# Mutating a helical minibinder against an ABC transporter substrate-binding protein

The surface covered by this binder was a largely nonpolar patch of an ABC transporter substrate-binding protein, formed where loops, strands and helices meet. Leucine, isoleucine and proline side chains lay beside exposed backbone groups, with an arginine at one edge.

Target sequence, possibly one domain of the protein: MGAPADPLILSQRSRIVRFAVEHRIPAMYEFREFVSDGGLLSYGPNLMEMFRRSAGYVDKILKGAKPADLPVEQASKFELVVNLKTAKALGLTIPPSILVRADQLIE

Starting binder, 78 residues: QSIREDIQRILELAADGDREALRAKFEEILEKYAEEYPEIVAEGRLLYEEHKNSPPEIIAPHASNVAQRALEAERAAQ

The binder initially engaged this surface through helices 1 and 4. Each mutant was made from the baseline, the best design up to that point, and compared with it. All structures and effects on binding described here were computed, not measured.

## A15L

A15L was predicted to diminish binding sharply. The binder's A15, in helix 1, had rested against target P95 and I98, but with leucine there the complex could not be modelled reliably. A site that fitted a methyl group probably lacked room for a larger, branched side chain.

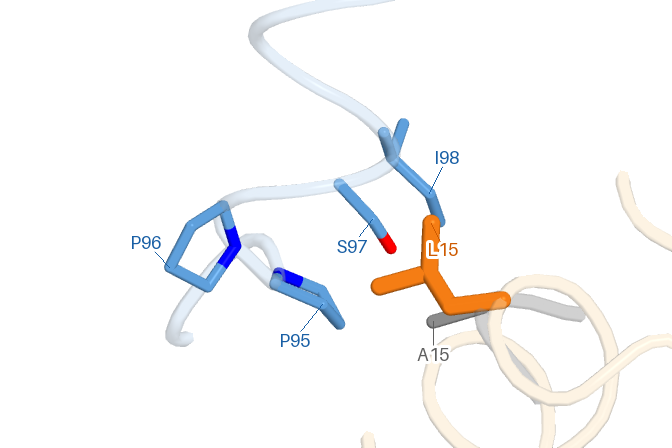
A15L beside target P95, S97 and I98, with the old side chain gray, the new one orange and target residues blue. Only one of the repeated predictions is pictured each time, with dashes for its possible hydrogen bonds; the text follows the consensus of the predictions, so the two can differ.

## I3M

Predicted binding was boosted by I3M, which became the baseline. Neither residue at this helix 1 position touched the target consistently. Elsewhere, binder Q68 gained packing against target G39, while binder R4 lost its hydrogen bond to the target's L90 backbone. These small changes offered no clear explanation for the gain.

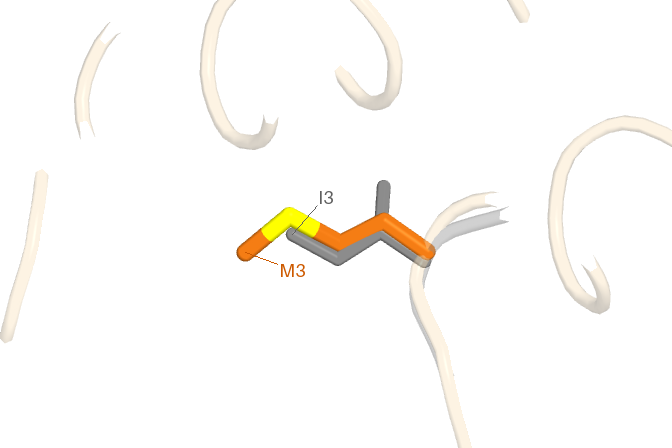
I3M, with no target residue near enough to be drawn.

## E57K

A large loss of binding was predicted for E57K. In helix 4, E57 had packed against target Y43 and formed a salt bridge with target R101; the mutant had no dependable docking arrangement. Reversing the charge presumably turned attraction to the arginine into repulsion.

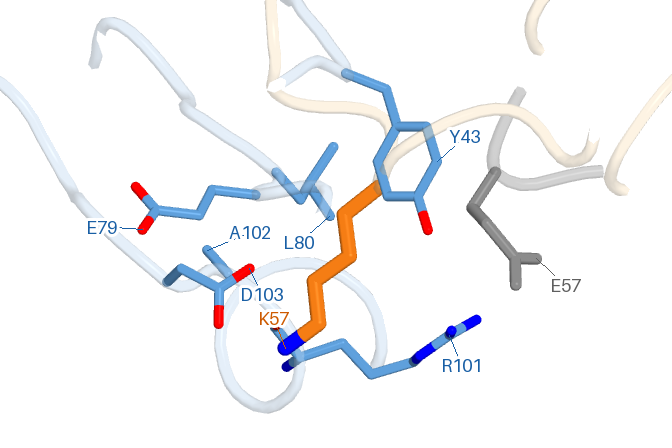
E57K near target Y43, R101 and D103.

## R4M

R4M was expected to diminish binding greatly, and its placement on the target became uncertain. In this baseline, R4 of helix 1 only brushed target L90, G91 and L92, too little contact to explain the loss. Arginine's charge or hydrogen-bonding ability, both absent in methionine, may have mattered.

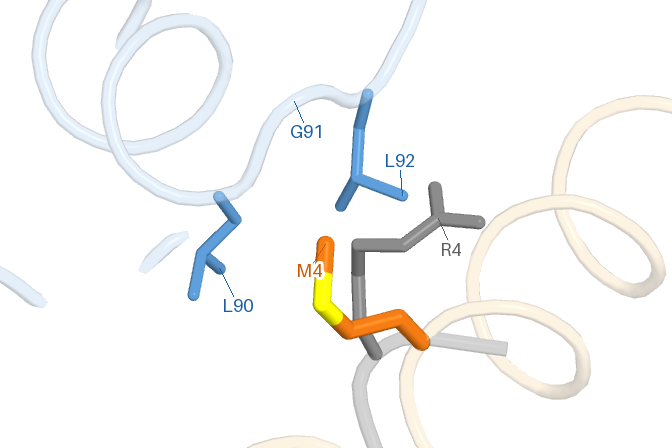
R4M beside target L90, G91 and L92.

## Q8N

With Q8N, predicted binding fell steeply. The helix 1 glutamine had lain against target L92 and T93 and hydrogen-bonded to the T93 backbone, whereas the mutant yielded no reliable complex. Asparagine carries the same amide on a side chain one methylene shorter, so it probably could not reach the same partner.

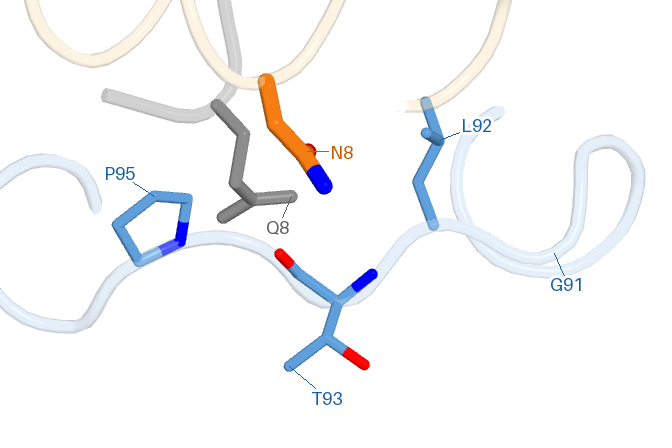
Q8N next to target L92, T93 and P95.

## N65E

N65E was predicted to diminish binding severely. N65, in helix 4, had packed against target F34, and no convincing arrangement emerged with glutamate. A negative charge may have been costly beside that aromatic ring and the nearby target D37.

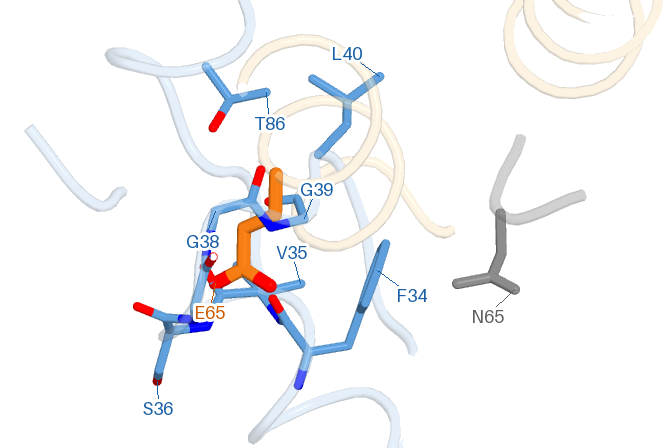
N65E among target F34, D37, G38 and L40.

## L11W

Modelled binding dropped sharply with L11W. L11 of helix 1 had nestled among target L40, L92, I94, P95 and I98, but the tryptophan mutant could not be docked with confidence. Both residues are hydrophobic, so the likely problem was the size and rigidity of the indole ring.

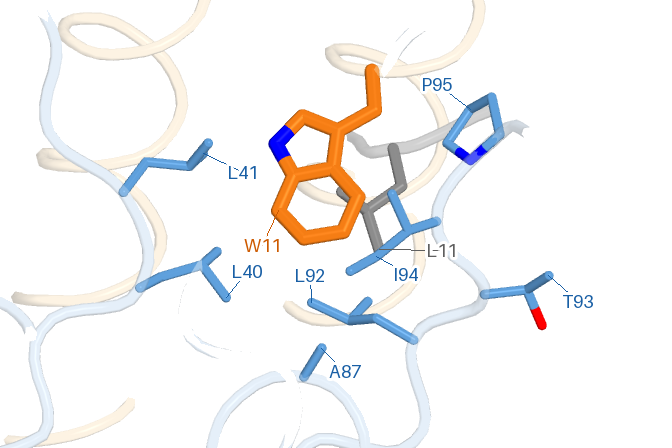
L11W amid target L40, L92, I94 and P95.

## P61V

P61V was predicted to boost binding and joined I3M in the baseline. Proline, in helix 4, had contacted target L41, S42 and Y43; valine instead packed against target M28 and Y29 as the binder shifted. Binder M3 now reached target I25 and P26, and binder R4 settled against target L92, although binder L11 lost contact with target L92, I94 and I98.

Valine supplies a branched nonpolar surface and restores the backbone NH that proline lacks. Either could have favored the new position, and the gain probably reflected the rearranged interface as a whole.

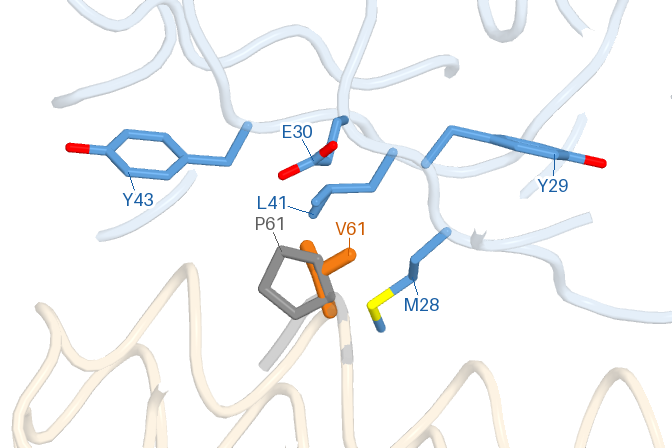
P61V with target M28, Y29, L41 and Y43.

## R4Q

R4Q diminished predicted binding. Arginine in helix 1 had been packing against target L92, and glutamine traded that contact for a hydrogen bond to the target's L90 backbone. The bond evidently did not compensate. Together with R4M, this suggested a preference for arginine's reach or positive charge.

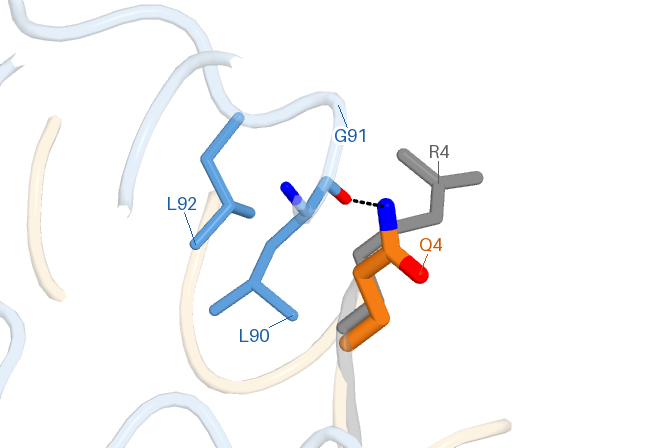
R4Q alongside target L90, G91 and L92.

## S64A

The prediction for S64A was diminished binding. Both serine and alanine at this helix 4 position packed against target M28, so the contacts left the loss unexplained. The hydroxyl may have contributed a subtle polar interaction or a closer fit.

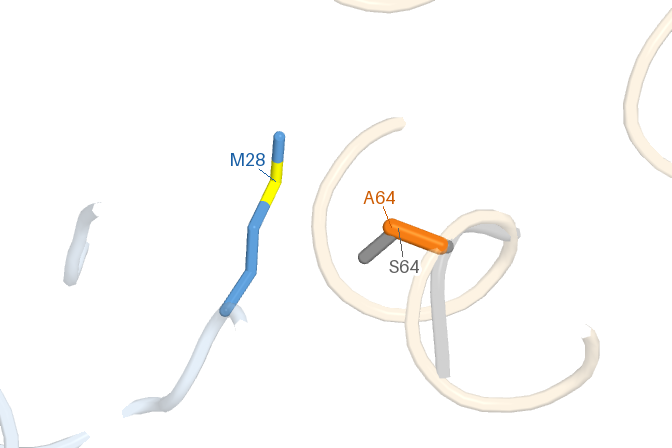
S64A beside target M28.

## E72L

E72L was also expected to diminish binding. Leucine packed against target F19 and I25, just as the helix 4 glutamate had. A more hydrophobic side chain thus found no new partners. The cause of the loss was unclear, though a charged tip may have suited a position near the edge of the interface.

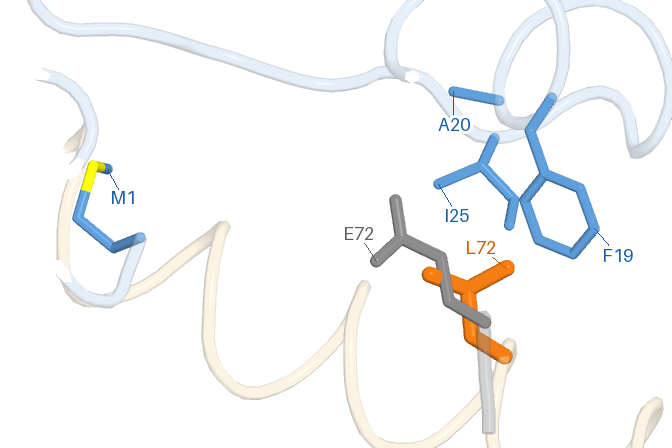
E72L near target F19, A20 and I25.

## R75A

R75A left predicted binding essentially unchanged and was not carried forward. R75, in helix 4, had packed against target H23 and hydrogen-bonded to its backbone. Alanine lost the bond but touched both H23 and F19 of the target. Either the bond was worth little or the new packing offset its loss.

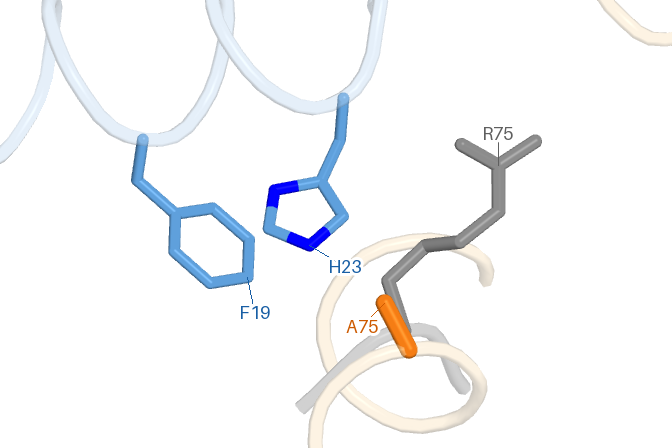
R75A next to target F19 and H23.

## N65Q

A boost in binding was predicted for N65Q, and the mutation entered the baseline. Since the binder's shift, N65 in helix 4 had only grazed target G2 and M28. Glutamine formed a hydrogen bond to the M28 backbone, while binder V61 lost contact with target Y29.

The extra methylene probably brought the amide within bonding distance. Glutamate had offered similar length, but it was charged, could not donate a hydrogen bond and had been tried before the shift.

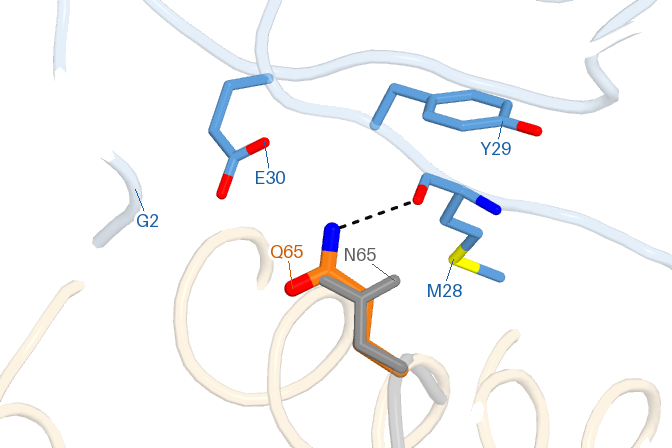
N65Q with target G2, M28, Y29 and E30.

## A60G

A60G was predicted to diminish binding greatly. Alanine, in helix 4, had made only glancing contact with target M28; glycine lightly touched target L41 in a displaced binder. Binder V61 moved onto target L41 and S42, and binder E57 gained packing against target R101. However, binder M3 left target I25 and P26, and binder I7 also left P26. Glycine's flexibility may have loosened the helix, showing how a residue with little direct contact could still influence the whole interface.

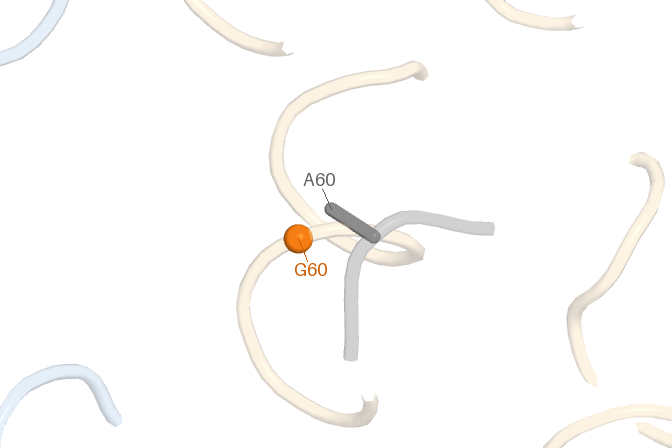
A60G, with no target residue close enough to appear.

## L11W revisited

On the current baseline, L11W again brought a large predicted loss of binding. The helix 1 leucine now lay against target M28 and P95, and tryptophan once more left the complex poorly defined. The shift had apparently opened no space for a bulky ring.

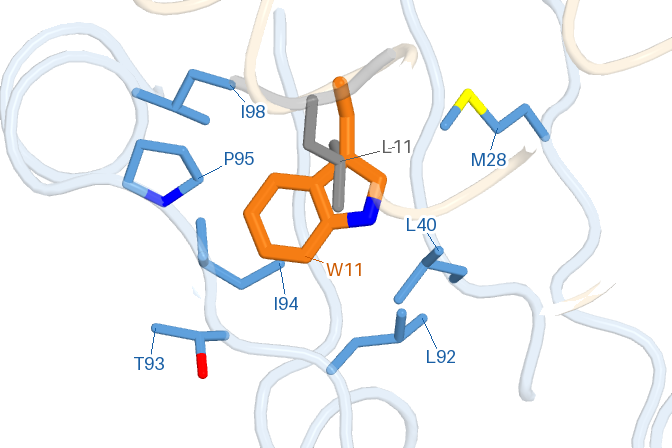
L11W among target M28, L40, L92 and P95.

## A15L revisited

Repeating A15L sharply diminished predicted binding as well. A15 of helix 1 still packed against target P95 and I98, and its backbone now hydrogen-bonded to target S97. The leucine mutant had no reliable placement, consistent with a close approach that required a small side chain.

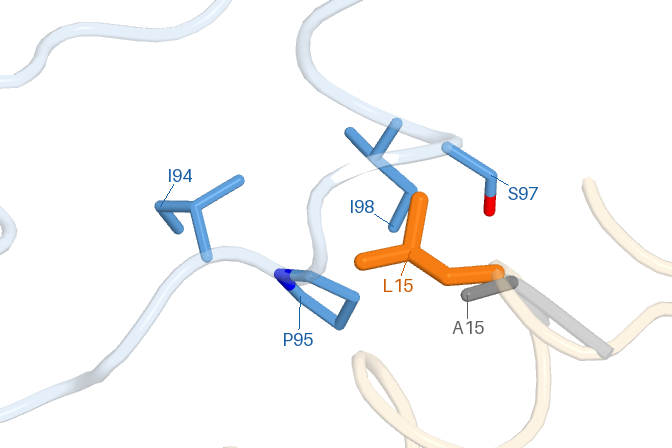
A15L against target I94, P95, S97 and I98.

## H62Q

No appreciable change in binding was predicted for H62Q, so the baseline kept histidine. This helix 4 residue had only skimmed target E30, and glutamine similarly skimmed target G2 and E30. Such marginal contact probably gave little reason to prefer either polar side chain.

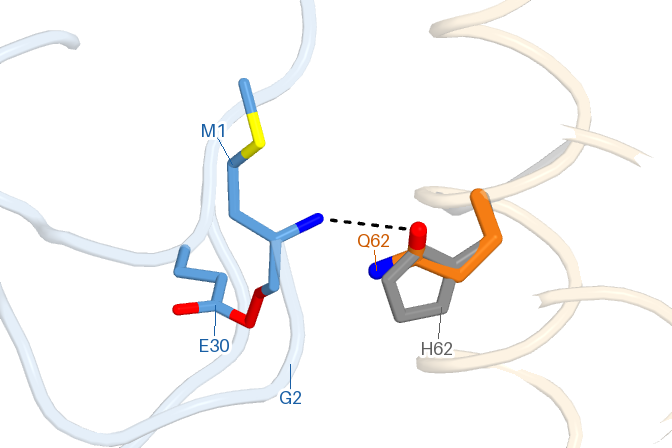
H62Q near target M1, G2 and E30.

## V61A

For V61A, the predicted loss of binding was large. Valine in helix 4 had packed against target M28, whereas alanine lay against target L41 and S42, former partners of the proline, with the binder docked differently. Removing proline was therefore probably not enough: valine's branched side chain seemed necessary to hold the binder against M28.

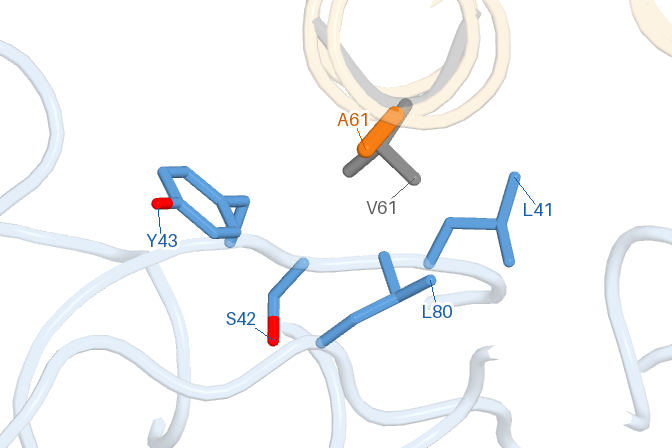
V61A with target L41, S42 and Y43.

## The resulting design and the target's preferences

The best design carried I3M/P61V/N65Q. It was predicted to bind far better than the starting binder, and its interface was modelled with confidence.

Final binder: QSMREDIQRILELAADGDREALRAKFEEILEKYAEEYPEIVAEGRLLYEEHKNSPPEIIAVHASQVAQRALEAERAAQ

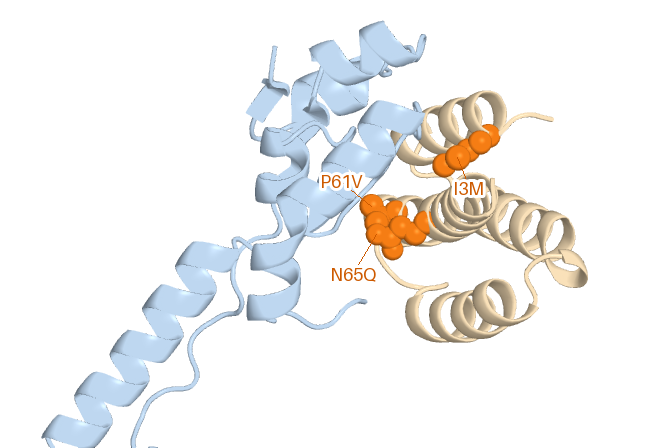
The final complex, with the target pale blue, the binder pale orange and the side chains that differ from the start shown as orange spheres.

On helix 1, the predictions favored nonpolar side chains of carefully matched size. Binder M3 covered target I25 and P26, binder L11 fitted against target M28 and P95, and the small binder A15 sat close to target P95 and I98. They also favored long polar residues at positions 4 and 8, where R4 and Q8 packed against target L92 and hydrogen-bonded to the target backbone at G91 and T93, respectively.

On helix 4, they favored an acidic residue at position 57 facing target R101, and a cluster around target M28: valine at 61 and serine at 64 for packing, with glutamine at 65 reaching the backbone. Alanine at 60 and glutamate at 72 outperformed their replacements, while positions 62 and 75 tolerated the mutations tried. Binder I7, I58, Q68 and L71 also contributed contacts but were never varied.

The predictions argued against added bulk at 11 or 15, shortening the side chain at 8 or 61, and glycine at 60. They likewise disfavored replacing R4 with a neutral residue, a positive charge at 57 and, at least in the original docking position, a negative charge at 65. Overall, they favored snug nonpolar packing supported by polar side chains long enough to reach the target's exposed backbone.